Interviewer: The target is a bacterial Mur ligase N-terminal catalytic domain-containing protein: MVYAKIHFIAIGGAAMHNLAIDLHNRGFQITGSDDEIYEPSRTLLANKGLLPAEMGWFPEKITQDLDCVILGMHARVDNPELLKAQALGIKIYSYHHGSSYRQDHGRLHRVPHSRRCLEGSSATSG

The starting design is a 64-residue minibinder: MKKEYDFSDEASQLIIKIIRYEEEGDEEKYDEIYEEFSKKFSEESFYNLFTNMKKIITDILKNR

Predicted structure:
């Protein structure tokens, strides 16, 4: 079976290279682009065969056979790969801030039920 | 420089682990890694990284 083809715009970012490697390890077909990739991203991506052969942006990498594009946190809104993906109607995932939860700073995340029970026991003693 | 690398690299690695332990139902490991994260990074960082990465991974896994 051929798994989904996923292209990362700005694959070298801290969050993005870790996500890309995780998806690669799950069996997905990963490609990516970036204009600069620093360590440790560079070595980690290279070890998985995910380091782009050439730095830069290449709209020709964006083709209809991509199942989705993942937009790195610092990719610009005028990135030529992004514009191509939008023009082709390819599904784009982007990193977003969870602004709807900022109203209640004490509940920015879900705490596991077992953790709450454990903390109740420990916190009352400590 | 605070770190020789992007400081969110460690945060992202911890989030990937948390997502995997959640998938496996390993509540003990989930809580352990969450505590490690909270010692170094903010709740806001956790929310932003966790929800974004989990949404992306979950959607992709649902599609194959």
């Amino acid at each position: 079976m051929v798994y989904a083809k996923i292209h990362f715009i700005a694959i070298g970012g801290a969050a993005m290279h870790n996500l890309a490697i995780d998806l690669h390890n799950r069996g997905f077909q990963i490609t990516g682009s970036d204009d600069e990739i620093y360590e440790p991203s560079r070595t980690l991506l290279a070890n998985k065969g995910l380091l782009p052969a050439e730095m830069g942006w290449f709209p020709e990498k964006i083709t209809q056979d991509l199942d989705c594009v993942i937009l790195g946190m610092h990719a610009r809104v005028d990135n030529p790969e992004l514009l191509k993906a939008q023009a082709l109607g390819i599904k784009i995932y982007s990193y977003h801030h969870g602004s709807s939860y900022r109203q209640d700073h004490g509940r920015l995340h879900r705490v596991p039920h077992s953790r709450r029970c454990l903390e109740g026991s420990s916190a009352t003693s400590g | 420089m605070k770190k020789e690398y992007d400081f969110s690299d460690e945060a992202s690695q911890l989030i990937i682990k948390i997502i995997r332990y959640e998938e496996e139902g390993d509540e003990e490991k989930y809580d352990e890694i969450y505590e490690e994260f909270s010692k170094k990074f903010s709740e806001e960082s956790f929310y932003n990284l966790f929800t974004n990465m989990k949404k992306i991974i979950t959607d992709i896994l649902k599609n194959r």

Where do they meet?

Designer: The binder's first helix lies against target Asn18, Asp22 and Arg26, and its second reaches the target's Pro112 to Arg115 stretch. Its third covers a largely hydrophobic patch that includes target Leu19, Phe28, Ile70 and Tyr93. Every structure, gain, loss and neutral effect here is a computational estimate, with nothing measured. Each trial is compared with the reference, the best design so far.

Interviewer: The first trial gives the binder leucine in place of Tyr5, aspartate in place of Glu27, phenylalanine in place of Leu49 and valine in place of Ile56. What happens?

Designer: Predicted binding is greatly reduced. The binder shifts, and the smaller Val56 rests on target Tyr93, giving up Leu19 and Ile70. Asp27 loses the hydrogen bond to target Ser114, while Leu5 and Phe49 make no lasting contact. Lost hydrophobic packing may matter, but four mutations share the result.

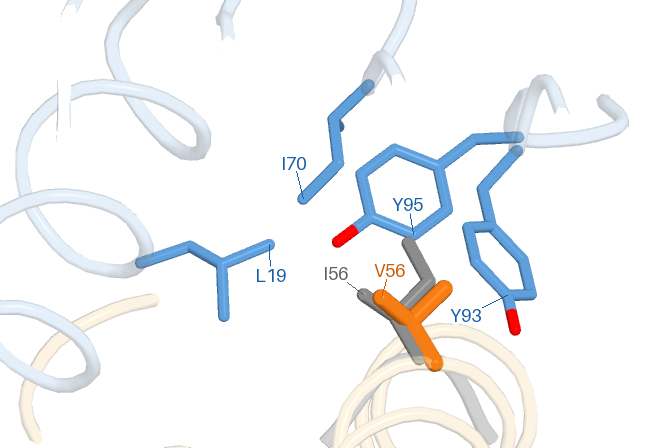
Valine in place of Ile56 near target Leu19, Ile70 and Tyr93, with the old side chain gray, the new one orange and target residues blue. Throughout, dashed lines are the polar contacts of just the one model drawn; a bond that most other predictions lack is treated as absent in the text.

Interviewer: What about asparagine in place of both Tyr34 and Ile56?

Designer: The calculation strongly disfavors them and finds no reliable binding arrangement. In the reference, Tyr34 lies against target Arg115 and Ile56 against Leu19 and Ile70. A polar amide plausibly suits that greasy pair poorly.

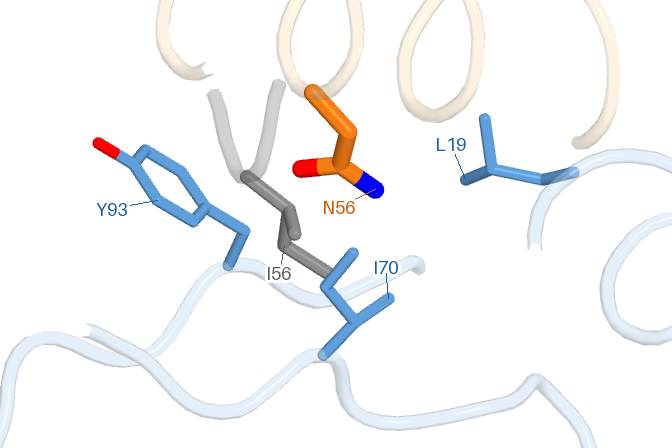
Asparagine in place of Ile56, with target Leu19, Ile70 and Tyr93.

Interviewer: And asparagine in place of Ile16, with glutamate in place of Tyr34?

Designer: That is predicted to be highly deleterious. Ile16 normally packs against target Asn18 and Asp22, and Tyr34 against Arg115. Glutamate might seem a natural partner for arginine, but the complex is too uncertain to show any such pairing.

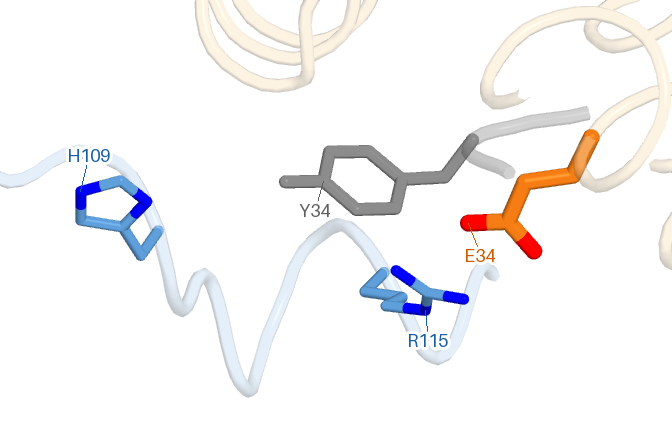
Glutamate in place of Tyr34, with target His109 and Arg115.

Interviewer: Next come leucine in place of Tyr5, tryptophan in place of Arg20, valine in place of Asp31 and glutamine in place of Phe46.

Designer: Predicted binding is reduced. Trp20 lies on target Asp22 and Arg26 and hydrogen-bonds to Asp22, but Arg20's salt bridge to that aspartate is gone. As the binder moves, its Glu23 also loses a salt bridge to target Arg26. Leu5 reaches target Ala14, while Val31 and Gln46 have no steady partner. The added packing may not repay the lost charge pairs.

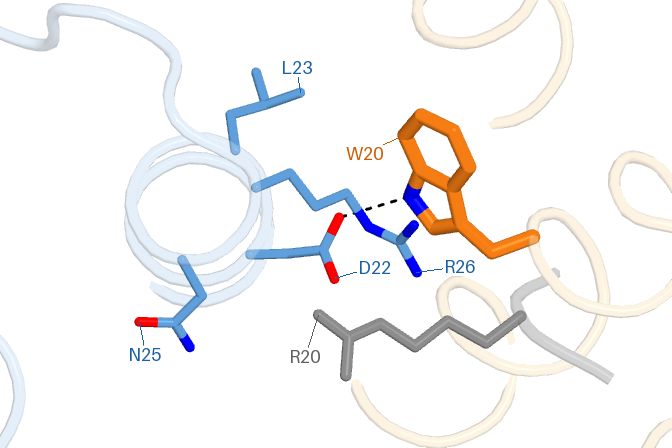
Tryptophan in place of Arg20, with target Asp22 and Arg26.

Interviewer: How does tyrosine in place of Ile60 fare by itself?

Designer: It is strongly disfavored, leaving no dependable model of the complex. Ile60 nestles among target Ile6, Leu23, Phe28, Cys68 and Tyr93. I infer that this pocket fits a compact aliphatic group and cannot take a large ring tipped with a hydroxyl.

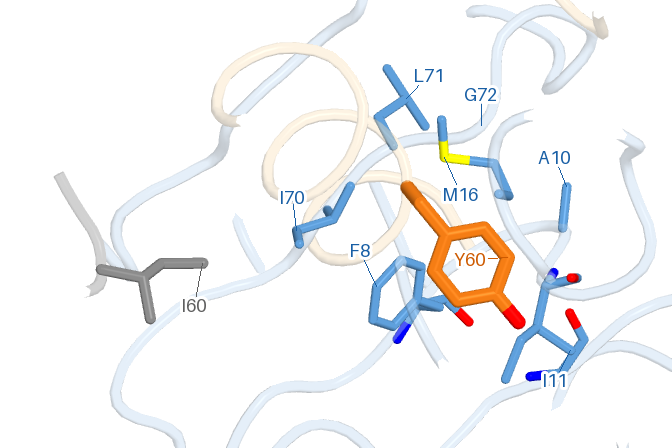
Tyrosine in place of Ile60, overlaid on the reference pose, with target residues including Phe8, Ile11, Met16 and Ile70.

Interviewer: Suppose we put glutamate in place of Tyr30 and tyrosine in place of Asp59.

Designer: The pair is predicted to be deleterious. Tyr30 covers target Pro112, whereas Glu30 holds on to nothing. Tyr59 packs on target Tyr93, as the aspartate already does, and the binder shifts. Losing the ring against proline is a plausible cost, though it isn't isolated.

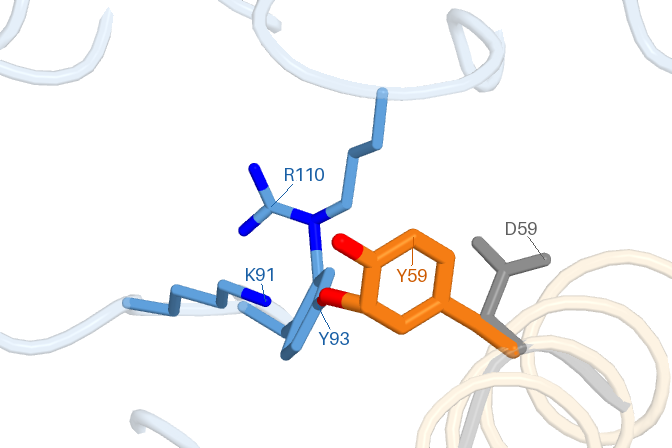
Tyrosine in place of Asp59, with the old binder overlaid on the new pose near target Lys91, Tyr93 and Arg110.

Interviewer: Now take lysine in place of Tyr30, histidine in place of Asp31, threonine in place of Leu49 and phenylalanine in place of Ile57.

Designer: Predicted binding is sharply reduced, and the binder can't be placed with confidence. Asp31 and Leu49 only graze the target in the reference, while Tyr30 packs on target Pro112 and Ile57 on Leu19. Those latter two are the likelier suspects.

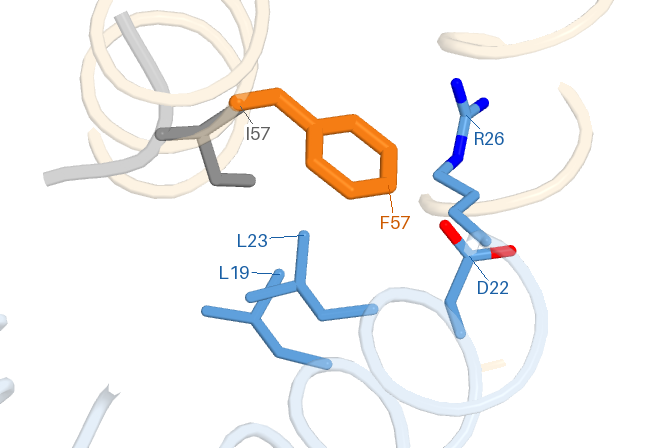
Phenylalanine in place of Ile57, with target Leu19, Asp22, Leu23 and Arg26.

Interviewer: What of lysine in place of Ile16 and phenylalanine in place of Ile56?

Designer: The calculation disfavors them heavily, with no trustworthy docking. One puts a charge where isoleucine packs on target Asn18 and Asp22, and the other brings a rigid ring to Leu19 and Ile70. Either could disturb the fit.

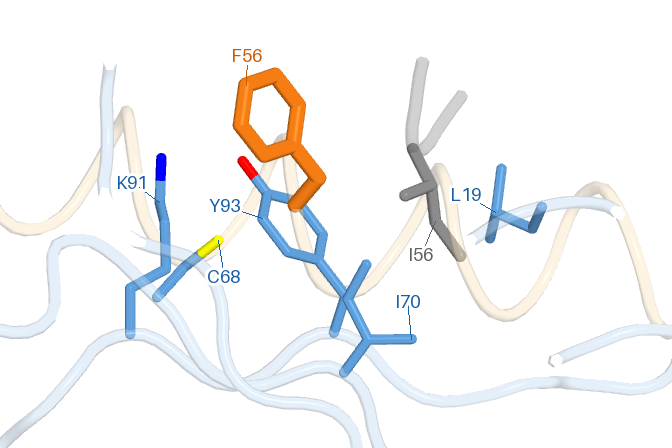
Phenylalanine in place of Ile56, overlaid on the reference pose, with target Leu19, Cys68, Ile70 and Tyr93.

Interviewer: And asparagine in place of Tyr34 alone?

Designer: It is predicted to be neutral. The contact with target Arg115 disappears, so it seems dispensable. This also points to asparagine at binder position 56 as the main problem in the second trial.

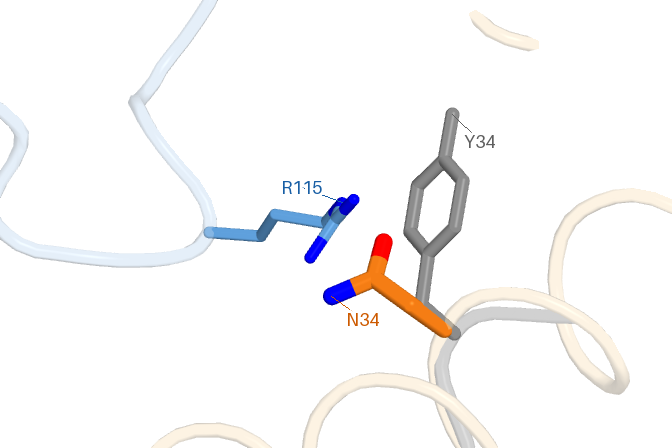
Asparagine in place of Tyr34, with the old binder overlaid on the new pose beside target Arg115.

Interviewer: Consider threonine in place of Ser12, leucine in place of Ile18, aspartate in place of Glu27 and glutamate in place of Leu61.

Designer: Predicted binding is essentially unchanged. Where Ser12 simply rests on target Asn18, Thr12 hydrogen-bonds to it and to the Ala14 backbone. Asp27 trades target Ser114 for a salt bridge with Arg110. Glu61 keeps leucine's contact with target Phe28 and pairs with Arg26, while binder Leu18 stays uninvolved. New polar bonds may only repay the cost of shedding water. The starting design remains the reference.

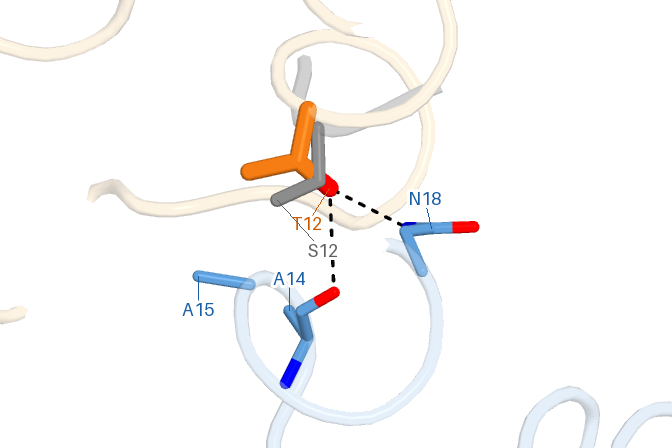
Threonine in place of Ser12, with target Ala14, Ala15 and Asn18.

Interviewer: How about alanine in place of Glu27, isoleucine in place of Asn48, methionine in place of Ile56 and histidine in place of Asn63?

Designer: Together they are predicted to be very deleterious, and no convincing complex forms. Both asparagines are marginal contacts in the reference. Alanine cannot make Glu27's hydrogen bond to target Ser114, and flexible methionine may fit Leu19 and Ile70 less snugly than isoleucine.

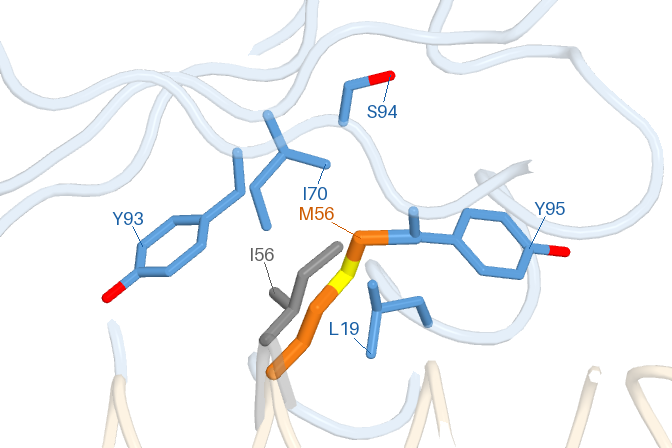
Methionine in place of Ile56, with target Leu19, Ile70, Tyr93 and Tyr95.

Interviewer: What follows from phenylalanine in place of Asp6 and glutamate in place of Ile16?

Designer: A large reduction in predicted binding, with the binder's position unresolved. Asp6, in a loop, only brushes target Ala14. Glu16 would bring a negative charge beside target Asp22, though repulsion can't be the whole story, since the asparagine and lysine variants also fare badly.

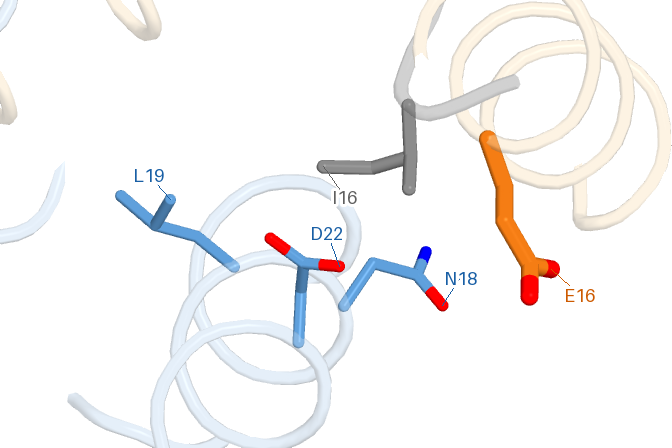
Glutamate in place of Ile16, overlaid on the reference pose, with target Asn18, Leu19 and Asp22.

Interviewer: And histidine in place of Ile16, with arginine in place of Leu49?

Designer: These are strongly disfavored and yield no credible arrangement. Leu49 sits only loosely by target Ala15 and Tyr95. Each polar replacement for Ile16 accompanies a big loss, suggesting that its nonpolar packing on target Asn18 and Asp22 matters, although none comes alone.

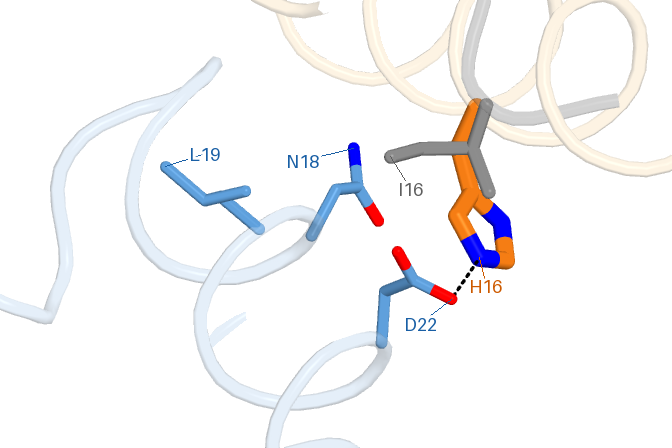
Histidine in place of Ile16, with target Asn18, Leu19 and Asp22.

Interviewer: What does arginine in place of Lys55 do?

Designer: It is predicted to be beneficial. Lys55, on the third helix, has no steady partner, whereas arginine hydrogen-bonds to the backbone of target Ser94. The charge is the same, so the guanidinium group's reach and geometry probably account for the gain. This becomes the reference.

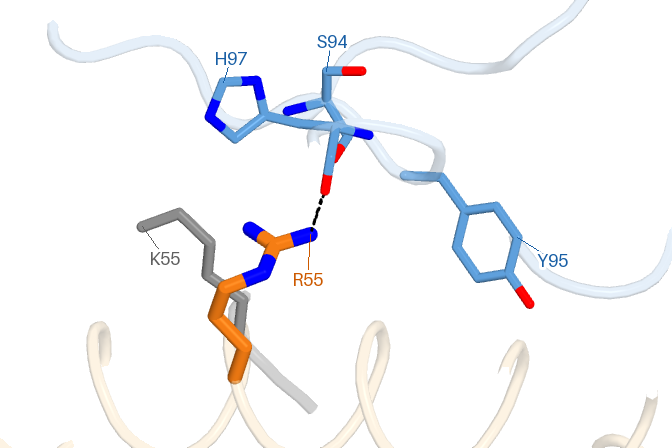
Arginine in place of Lys55, with target Ser94, Tyr95 and His97.

Interviewer: On that reference, what about phenylalanine in place of Asn48 and asparagine in place of Met53?

Designer: The calculation favors the pair. Asn48 hardly meets the target, but Phe48 packs against its Met73, Tyr95 and His97, good company for an aromatic ring. Asn53 exchanges methionine's packing on target Ala15 and Tyr95 for a hydrogen bond to Tyr95. The binder shifts, and its Asp31 gains a salt bridge to target Arg110. Credit can't be divided, and both mutations carry forward.

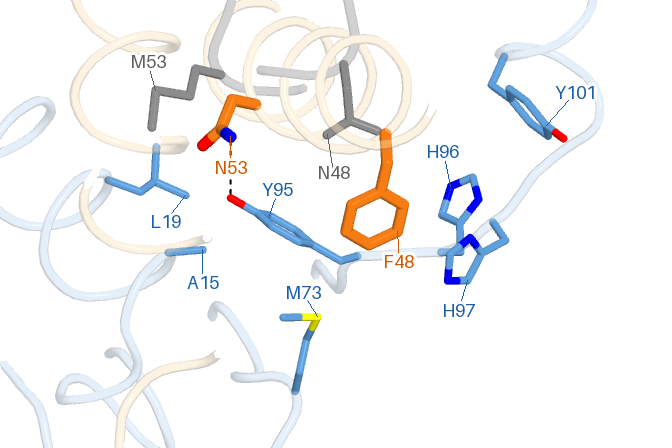
Phenylalanine in place of Asn48 and asparagine in place of Met53, with target Ala15, Met73, Tyr95 and His97.

Interviewer: Then glutamine in place of Lys2 and tryptophan in place of Ile57?

Designer: Predicted binding is much reduced. Binder position 2 has no stable contact either way. Trp57 lies against target Arg26, abandoning isoleucine's contact with Leu19. Together with the earlier phenylalanine variant, this suggests that an aromatic ring is too bulky here.

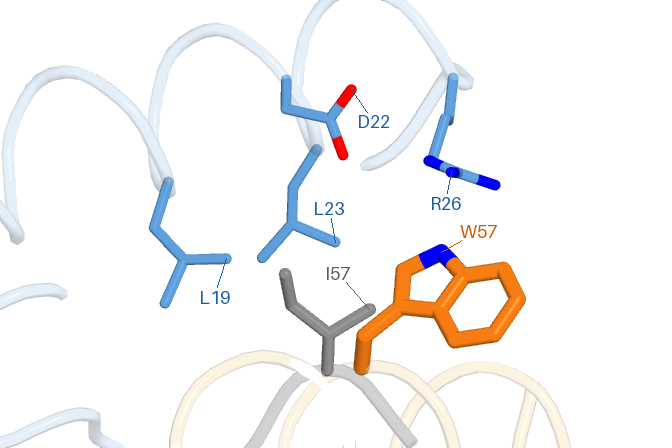
Tryptophan in place of Ile57, with target Leu19, Leu23 and Arg26.

Interviewer: Now we have lysine in place of Glu4, methionine in place of Ser12, glutamate in place of Tyr47 and glutamate in place of Leu61.

Designer: This set is favored by the calculation. Met12 packs on target Ala15 and Asn18, without serine's hydrogen bond. Glu47 contacts target His109 instead of Tyr101, and binder Thr51 now meets that tyrosine. Lys4 stays free. Glu61 again adds a salt bridge to target Arg26 while keeping Phe28, but it also appears in a neutral trial, so I can't single it out. All four join the reference.

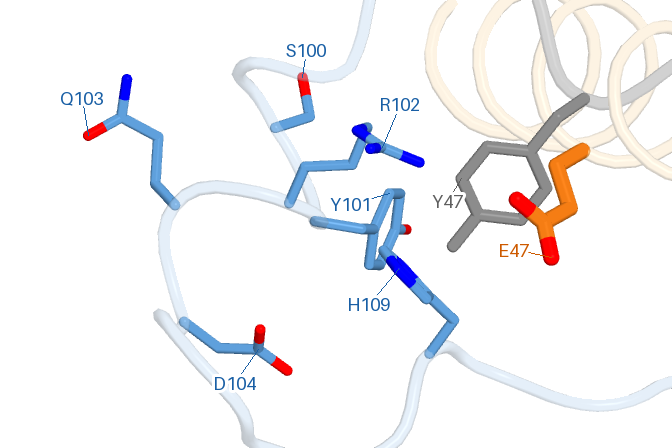
Glutamate in place of Tyr47, with target Tyr101, Arg102 and His109.

Interviewer: What about phenylalanine in place of Met12 and threonine in place of Arg55?

Designer: They are predicted to be severely deleterious. Phe12 keeps target Asn18 but moves from Ala15 to Leu19. Short Thr55 loses the bond to the target's Ser94 backbone. That fits the earlier benefit of arginine, though phenylalanine may contribute too.

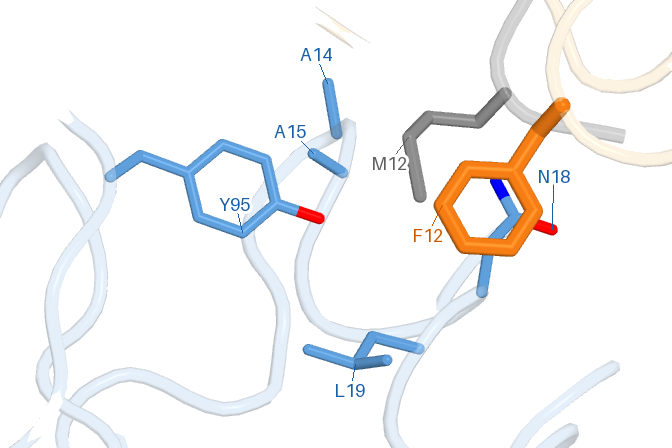
Phenylalanine in place of Met12, with target Ala15, Asn18 and Leu19.

Interviewer: And serine in place of Asp9, with tryptophan in place of Asn52?

Designer: Predicted binding is reduced. Ser9 preserves the hydrogen bonds to target His17 and Asn18. Trp52 still packs on target Tyr95, but bonds to the backbone of Ser94 instead of His96, and binder Arg55 loses its own hold on Ser94. The large ring may be displacing a useful neighbor.

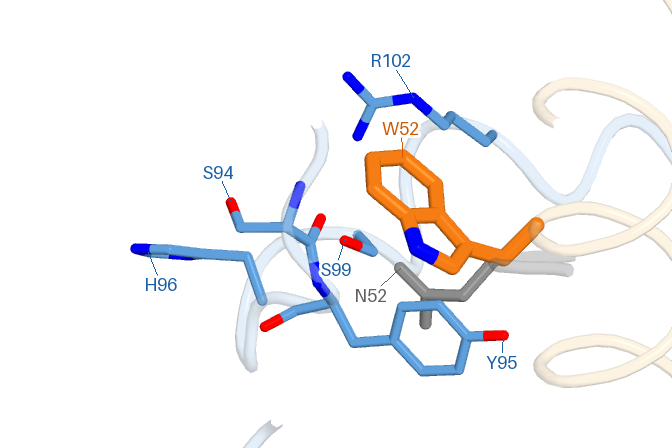
Tryptophan in place of Asn52, with target Ser94, Tyr95 and His96.

Interviewer: Which design is best overall?

Designer: The one carrying Lys4, Met12, Glu47, Phe48, Asn53, Arg55 and Glu61. Its predicted binding is greatly improved over the start, and its interface is modelled with confidence.

Its sequence is: MKKKYDFSDEAMQLIIKIIRYEEEGDEEKYDEIYEEFSKKFSEESFEFLFTNNKRIITDIEKNR

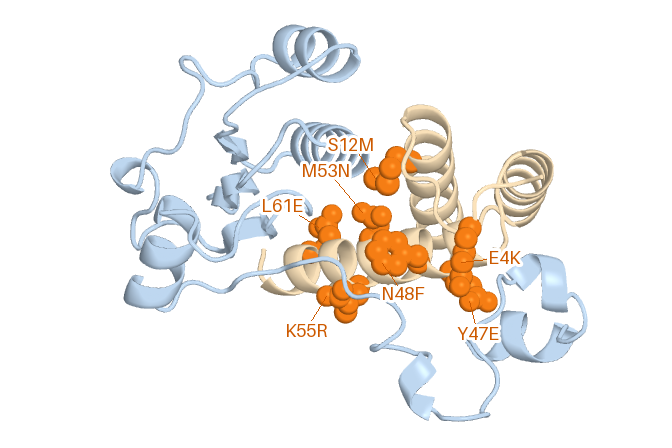
The whole final complex, with the target pale blue, the binder pale orange and side chains that differ from the start as orange spheres.

Interviewer: So what does this target want from a binder?

Designer: The predictions favor isoleucines at binder positions 56, 57 and 60, covering target Leu19, Tyr93 and the pocket by Phe28, with another at 16 against Asp22. The evidence is cleanest for Ile60, tested alone.

Along the target's Tyr93 to His97 loop, they favor Arg55 and Asn52 bonding to the backbone, and Phe48 with Asn53 around Tyr95. At the edges, the best model pairs binder Glu23 and Glu61 with target Arg26, holds His17 and Asn18 with Asp9, and lays Met12 on Ala15. Binder Glu27, Tyr30 and Asp31 meet target His113 and Ser114, while Tyr34 appears expendable.

The calculations argue against aromatic rings at 56, 57 or 60, polar residues at 16 or 56, and changes that cost Arg55 its backbone bond.